User: What is the target, and where does the antibody sit on it?

Target: MLLWDENKRRQNLLSHGVDFALLEQSFGLPMQTEEDKTYAYGEQRLRSICWYYDRAVVVVWTPAGDDARIISSWKANHCETRKYLEEFSFPRSG

Starting Fv: VH: QVQLKESGPGLVAPSQSLSITCTVSGFSLSNYGVNWVRQPPGKGLEWLGMIWNRYLISYNSALKSRLSISKDNSKSQVFLKMNSLHTDDTARYYCARQYSFLSDYWGQGTTLTVSS VL: DIQMTQSPASLSASVGETVTITCRASGNIKNKVAWYQQKQGKSPQLLVYYASHLEDGVPSRFSGSGSGTQYSLKINSLQPEDFGSYYCQHHESFPITFGGGTKLEIK

Predicted structure:
């Protein structure tokens, strides 16, 4: 289940065009995840590239028990989008 | 007191599957992840993968087609499964409590031997 | 994947000496590196995290340093209990990887 601060959700939608309430679908699709590089010891934040409608987005989030707390999200840049599509957009051999 | 203990089959034939259980105490699996690490005899440490919750599971790239990690928070247990075993999977297998991707408390490990 | 190249693979030293073990990452890991000690027949133990922070209970003769792709563990005034194997590990991205290890032996 995704969790968020409602004021942050509204501000993120205004600022970045990404609605936290719609990210549940993105978390059901393939994700590229790394530790977010901007935080001190004791804070565990994750930075994921996810698919959101017709584009890749970056989602910053943290584990919260069995849930995910969304912190911020914005449109992925060209390099990030290409990296995502290269990993998850290819034929599979039988 | 934080404790982790691995329990596994000890000896398994090649091509079979491995199942190891990590039982934890002194902390909640809701608040910490678990890393799996193995060490072949006389060799170094190899990270196998980790689980925090269903949104955060990750595997060693070379092994991920054969690995599965799951957990049961109510039983304080984490499970490592590995298919299609080879003799070079012979190693000591550890689980460790993960916090900020660091392994701060380790189990004593359990030895797996893969042999005919 | 980011690879950790650890050197030396083995090292002989006497009690009281100072030694340095190094790790080189194949990409910038932004100080997201830990050092572990494994004594003979024991499980690994966390010594240093985020390049330079000592885990609780680790003696001050241990120190970590570095930035970017180059990191070091220094052990001043070696004690008998310091002999064993040492591993670096990054956590900048998945997969997490360990260095190949350094075996520190009594000279």
């Amino acid at each position: 289940m995704l969790l968020w601060d409602e004021n942050k959700r509204r501000q993120n939608l205004l600022s970045h065009g990404v609605d936290f309430a719609l990210l549940e679908q993105s978390f059901g699709l393939p994700m590229q995840t790394e530790e977010d590089k901007t935080y001190a010891y004791g804070e565990q934040r994750l930075r994921s590239i996810c698919w959101y409608y017709d584009r890749a987005v970056v989602v910053v989030w943290t584990p919260a028990g069995d849930d995910a707390r969304i912190i911020s999200s914005w449109k992925a840049n060209h390099c990030e989008t290409r990296k995502y599509l290269e990993e998850f957009s290819f034929p599979r051999s039988g | 007191q934080v404790q982790l203990k691995e329990s596994g089959p000890g000896l398994v034939a090649p091509s079979q599957s491995l199942s190891i259980t990590c039982t934890v105490s002194g902390f909640s699996l809701s608040n910490y992840g678990v890393n799996w690490v193995r060490q072949p005899p006389g060799k170094g440490l190899e990270w196998l993968g980790m689980i925090w919750n269903r949104y955060l599971i990750s595997y060693n790239s070379a092994l991920k087609s054969r690995l599965s990690i799951s957990k049961d928070n109510s039983k304080s247990q984490v499970f490592l499964k590995m298919n299609s075993l080879h003799t070079d999977d012979t190693a000591r297998y550890y689980c460790a409590r993960q916090y900020s991707f660091l392994s701060d408390y380790w189990g004593q490990g359990t030895t797996l031997t893969v042999s005919s | 994947d980011i690879q950790m190249t650890q050197s030396p693979a083995s090292l002989s030293a006497s009690v009281g000496e100072t030694v340095t073990i190094t790790c080189r990452a194949s990409g910038n890991i932004k100080n997201k590196v830990a050092w572990y000690q494994q004594k003979q027949g024991k499980s690994p133990q966390l010594l240093v995290y985020y390049a330079s922070h000592l885990e609780d209970g680790v003696p001050s003769r241990f120190s970590g340093s570095g930035s970017g792709t180059q990191y070091s563990l220094k052990i001043n005034s070696l004690q008998p209990e310091d002999f064993g194997s040492y591993y670096c590990q990054h956590h900048e991205s998945f997969p997490i990887t360990f260095g190949g290890g350094t075996k520190l032996e009594i000279k």

Reply: It is a BrnT family toxin from an unclassified Massilia, possibly just one domain. The site combines a hydrophobic patch around F27 and W61, an acidic loop carrying D66 and D67, and a stretch from T33 to Q44 that includes E34 and E35. HC and LC mark the antibody's heavy and light chains, each numbered sequentially. All structures and outcomes here come from a model's assessment of the interface, with nothing measured in a lab.

User: What happens with HC Y99H and LC K30D?

Reply: Predicted binding is stronger, and this design becomes the baseline. In CDR-H3, H99 gives up the tyrosine's hydrogen bond to the target's G42 backbone but rests against Y41 and G42. LC D30 grazes target K37, where the lysine had no steady partner. Either the smaller ring or the complementary charge could be responsible.

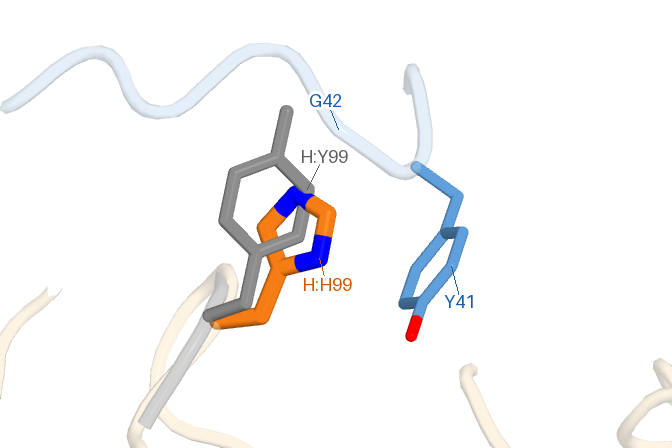
HC Y99H beside target Y41 and G42, with the old side chain gray, the new one orange and target residues blue. Here and below, any dashes link polar atoms that lie close in one sampled model; the text follows the consensus of the predictions, so the two can differ.

User: And HC W52Y with HC Y55P?

Reply: Predicted affinity decreases sharply, and the model cannot place the antibody reliably. Both sit in CDR-H2. W52 lies against target Q44 and P63, while Y55 covers F27 and W61 and hydrogen-bonds to E24 and the M1 backbone. Proline cannot reproduce that reach and may distort the loop.

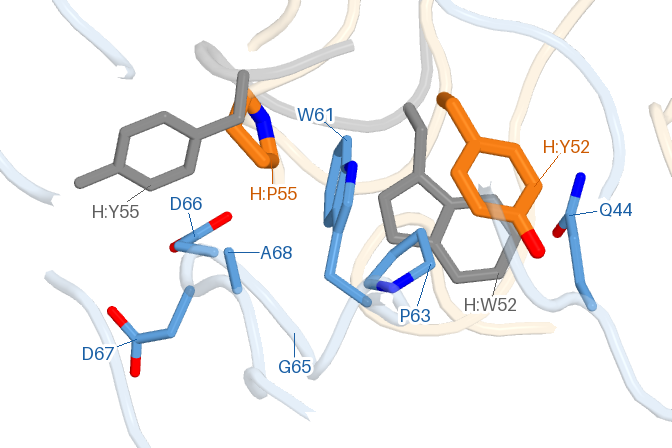
HC Y55P and W52Y laid onto the baseline pose, near target Q44, W61 and P63.

User: What about HC H99S and S100Q, plus LC Y49I and Y50L?

Reply: These are expected to hurt. HC 99 and LC 49 and 50 lose their ring contacts with the target's Y39 to G42 loop, and HC Q100 lacks the serine's hydrogen bond to G42. That loop probably ends up poorly supported.

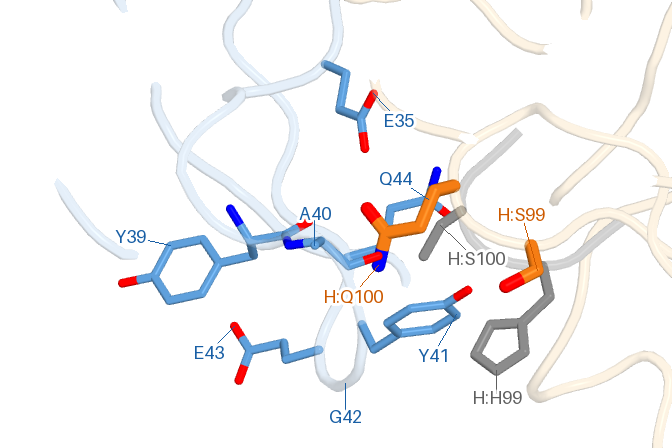
HC S100Q and H99S beside target E35 and the Y39 to Q44 stretch.

User: How do HC S30N, R54Y and L56Y fare with LC Y49E?

Reply: The calculation strongly disfavors them and finds no dependable pose. The baseline's HC L56 touches target L46, and LC Y49 touches Y41, while HC S30 and R54 make only glancing contact. Crowding CDR-H2 and losing its positive charge near target D66 are plausible causes.

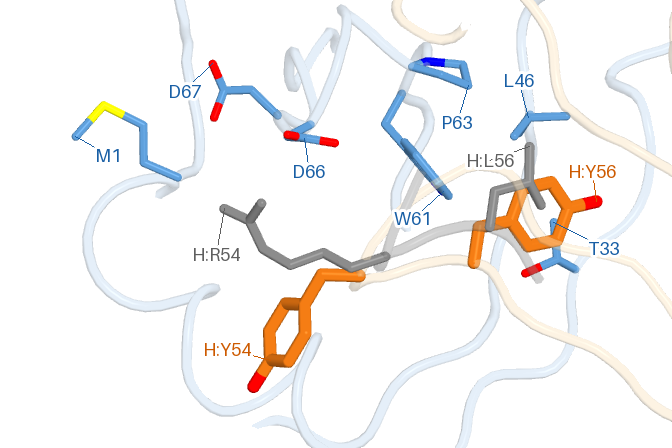
HC L56Y and R54Y near target M1, L46, D66 and D67.

User: Suppose the swaps are HC H99F and LC K32S.

Reply: Predicted binding is weaker. HC F99 does not keep the histidine's hold on target Y41 and G42. LC S32 hydrogen-bonds to K37 instead of the E35 backbone, and LC H91 also lets go of E35. New contacts elsewhere, including an HC R54 salt bridge to D67, apparently fail to compensate.

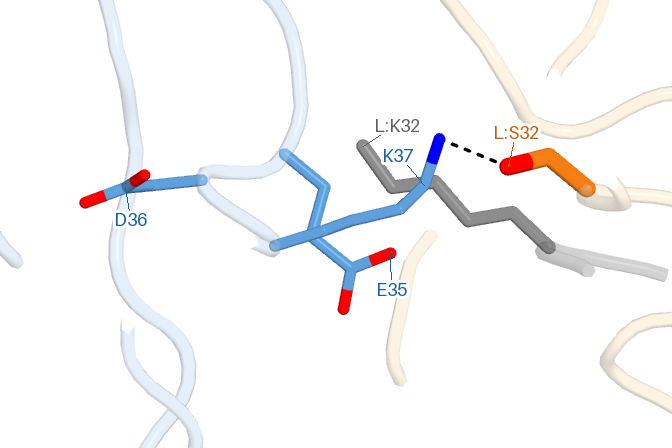
LC K32S beside target E35, D36 and K37.

User: What do HC Y55L and L56Y do?

Reply: They are expected to hurt badly, leaving the binding mode uncertain. Leucine is hydrophobic but lacks Y55's broad ring and hydrogen-bonding hydroxyl. A tyrosine next door, where L56 meets target L46, seems to be no substitute.

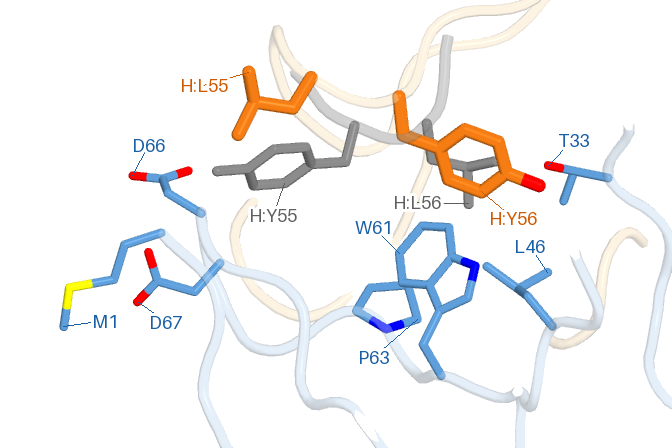
HC Y55L and L56Y laid onto the baseline pose, near target M1, L46 and W61.

User: And LC Y50W with LC S93I?

Reply: Predicted affinity decreases. In CDR-L2, W50 loses the tyrosine's contact with target Y39 and only brushes E35, while LC K32 and H91 also lose contacts with E35. I93, like the serine, stays marginal. The larger ring may fit this edge poorly.

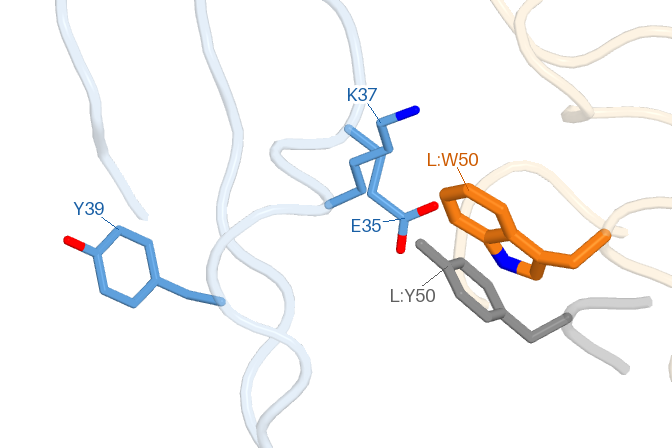
LC Y50W near target E35, K37 and Y39.

User: What about HC S100R and LC E92K?

Reply: The calculation favors this pair, which joins the baseline. HC R100 keeps the hydrogen bond to the target's G42 backbone and adds packing against Q44. In CDR-L3, K92 turns a like-charge encounter with E34 into a salt bridge, and HC R54 pairs with D67, although LC H91 releases E35. Positive charge plausibly suits this acidic surface, but the swaps' shares cannot be separated.

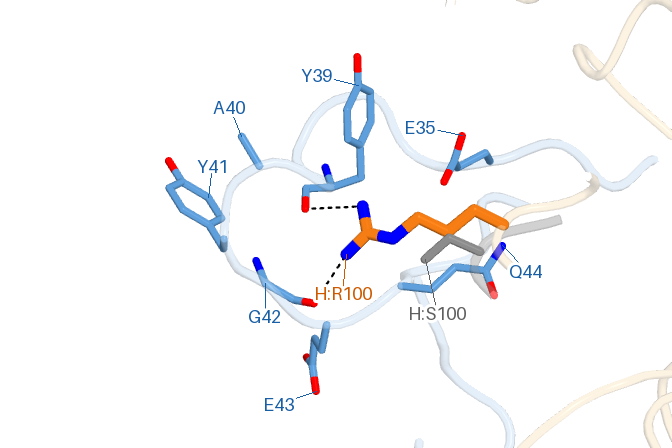
HC S100R near target E35, G42 and Q44.

User: Do HC S30T and S58E change anything?

Reply: Predicted binding is about the same, so neither is kept. T30 skims target G65 just as serine does, and the previously unengaged position 58 now grazes T33. Both seem peripheral.

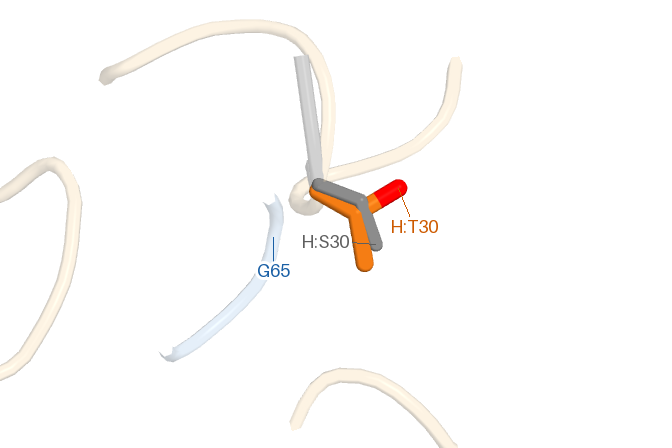
HC S30T beside target G65.

User: How about HC R100L and LC Y50A?

Reply: This design is expected to hurt. HC L100 still meets target Q44 and LC A50 still meets Y39, but their hydrogen bonds to G42 and E35 are gone. HC R54 also loses D66 and D67. Packing alone appears insufficient here.

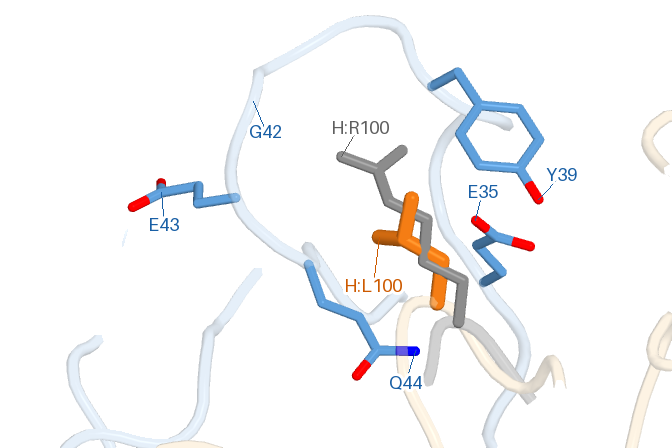
HC R100L near target E35, G42 and Q44.

User: And HC N53D with R54S?

Reply: Predicted affinity drops steeply, with no trustworthy pose. N53 hydrogen-bonds to the target backbone at G65 and D67, while R54 bonds to the D66 backbone and pairs with D67. Adding an acid and removing a base likely makes CDR-H2 repel this loop.

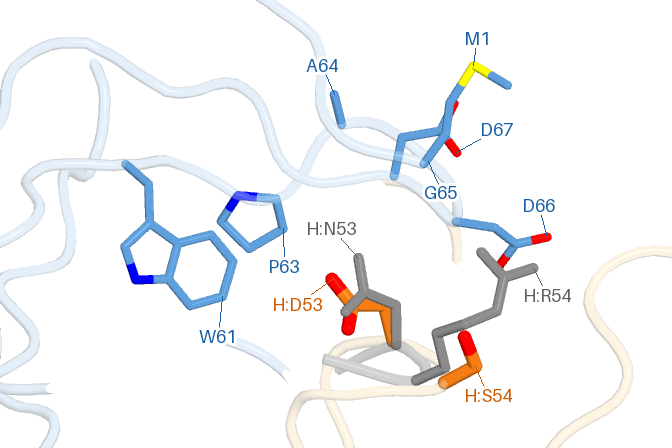
HC N53D and R54S laid onto the baseline pose, near target G65, D66 and D67.

User: What if HC Y55K and L56K go in?

Reply: Predicted binding is far weaker, and no clear pose emerges. Y55 covers target F27 and W61, and L56 now rests on T33. Burying lysines there is probably costly, even with acidic residues nearby.

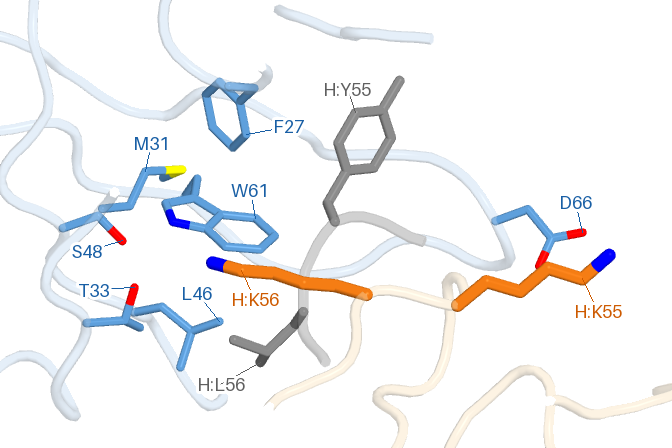
HC Y55K and L56K laid onto the baseline pose, near target F27, T33 and W61.

User: What comes of HC R100T and LC Y50F?

Reply: The calculation disfavors them. HC T100 touches target Y39 and makes a backbone hydrogen bond to Q44, but loses the bond to G42. LC F50, lacking the hydroxyl that reaches E35, has no lasting target contact. Either loss could matter.

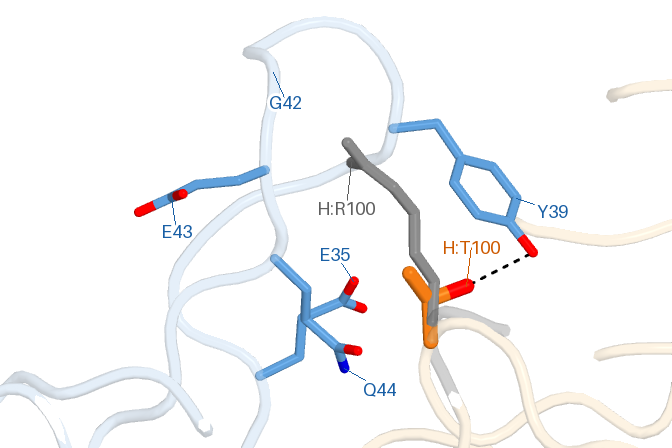
HC R100T near target Y39, G42 and Q44.

User: And LC Y50F paired with HC Y55I?

Reply: Predicted affinity decreases greatly. LC F50 again disengages. HC I55 still covers target F27 and W61 but loses the hydrogen bond to the M1 backbone, and HC R100 releases G42. Since the previous design shares Y50F and suffers less, Y55I probably adds substantial harm.

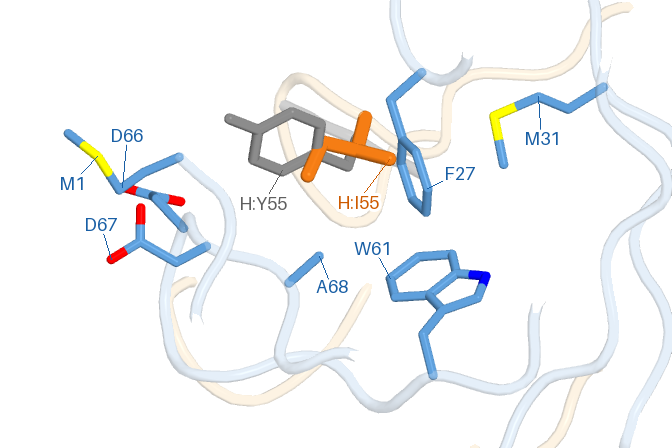
HC Y55I near target M1, F27 and W61.

User: What about HC Y55M and R100Y, with LC K32H and K92R?

Reply: Together they are expected to hurt severely. HC M55 reaches target L2 and F27 but loses W61 and the M1 hydrogen bond. HC Y100 lies against E43 and Q44 without bonding to G42, LC H32 only grazes E35, and HC R54 leaves the acidic loop. LC R92 preserves the E34 salt bridge, so the other swaps are likelier causes.

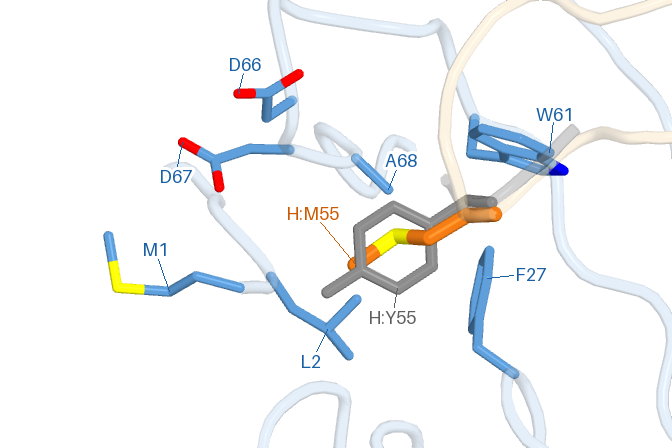
HC Y55M near target M1, L2, F27 and W61.

User: How do HC S30R, Y55W and F101I do with LC K92E?

Reply: Predicted binding is much weaker, and the antibody has no settled placement. HC S30 is peripheral, but the other swaps alter the Y55 anchor, remove F101's ring from target E34, E35 and L46, and put an acid back beside E34. The damage cannot be assigned to any one.

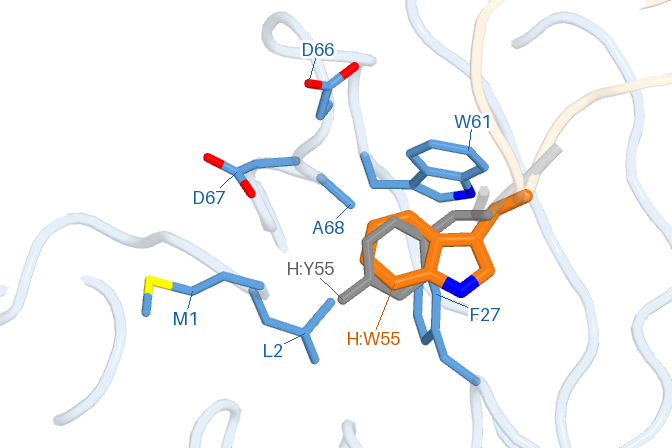
HC Y55W near target M1, F27 and W61.

User: And HC W52M and S58E, with LC N31G and K32S?

Reply: Predicted affinity increases, and all are carried forward. HC M52 keeps target P63 but leaves Q44, and HC E58 grazes M31. LC G31 and S32 brush K37, with S32 giving up the lysine's bond to the E35 backbone. LC Y50 leaves Y39, but LC D30 gains a backbone hydrogen bond to K37, and HC K71 forms a salt bridge with D66.

Smaller side chains may let the loops settle closer. K32S also appears in a disfavored design and S58E in a neutral one, so neither can claim the gain.

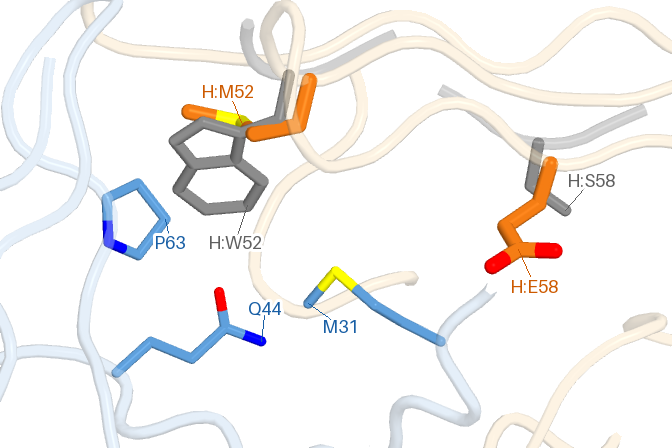
HC W52M and S58E near target M31, Q44 and P63.

User: Which design is best overall?

Reply: This last one, whose modelled interface is confident and whose predicted binding is far stronger than the starting Fv's. It carries HC W52M, S58E, Y99H and S100R, and LC K30D, N31G, K32S and E92K.

Final Fv: VH: QVQLKESGPGLVAPSQSLSITCTVSGFSLSNYGVNWVRQPPGKGLEWLGMIMNRYLIEYNSALKSRLSISKDNSKSQVFLKMNSLHTDDTARYYCARQHRFLSDYWGQGTTLTVSS VL: DIQMTQSPASLSASVGETVTITCRASGNIDGSVAWYQQKQGKSPQLLVYYASHLEDGVPSRFSGSGSGTQYSLKINSLQPEDFGSYYCQHHKSFPITFGGGTKLEIK

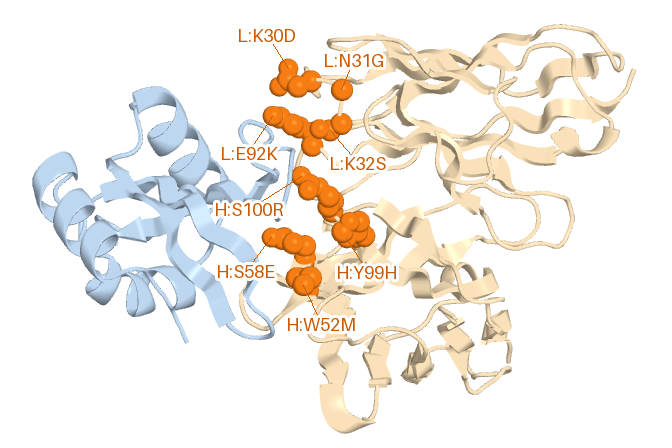
The whole final complex, with the target pale blue, the antibody pale orange and side chains that differ from the start as orange spheres.

User: So what does this target want from a binder?

Reply: The predictions favor a tyrosine at HC 55, covering target F27 and W61 while hydrogen-bonding to the M1 backbone. Every design replacing it fares far worse, though each carries other swaps too. Around it, they favor hydrophobic HC M52 and L56 against P63 and T33, and hydrogen-bond donors and positive charges facing the G65 to D67 loop: HC N53, R54, K71 and N73.

Across the site, they favor LC K92 opposite target E34, and HC R100, which in the final model pairs with E35 and bonds to the A40 and G42 backbone. HC F101 supplies a ring against E35 and L46, LC F94 rests on T33, and LC Y50 offers E35 a hydroxyl. Histidine at HC 99 and small CDR-L1 residues near K37 accompany the gains.

The calculations argue against acids facing target E34 or the D66 loop, lysines on the hydrophobic patch, tyrosine at HC 56, and side chains that keep packing but drop the hydrogen bonds at HC 55, HC 100 or LC 50. Because the swaps come in groups, each of these preferences remains an inference.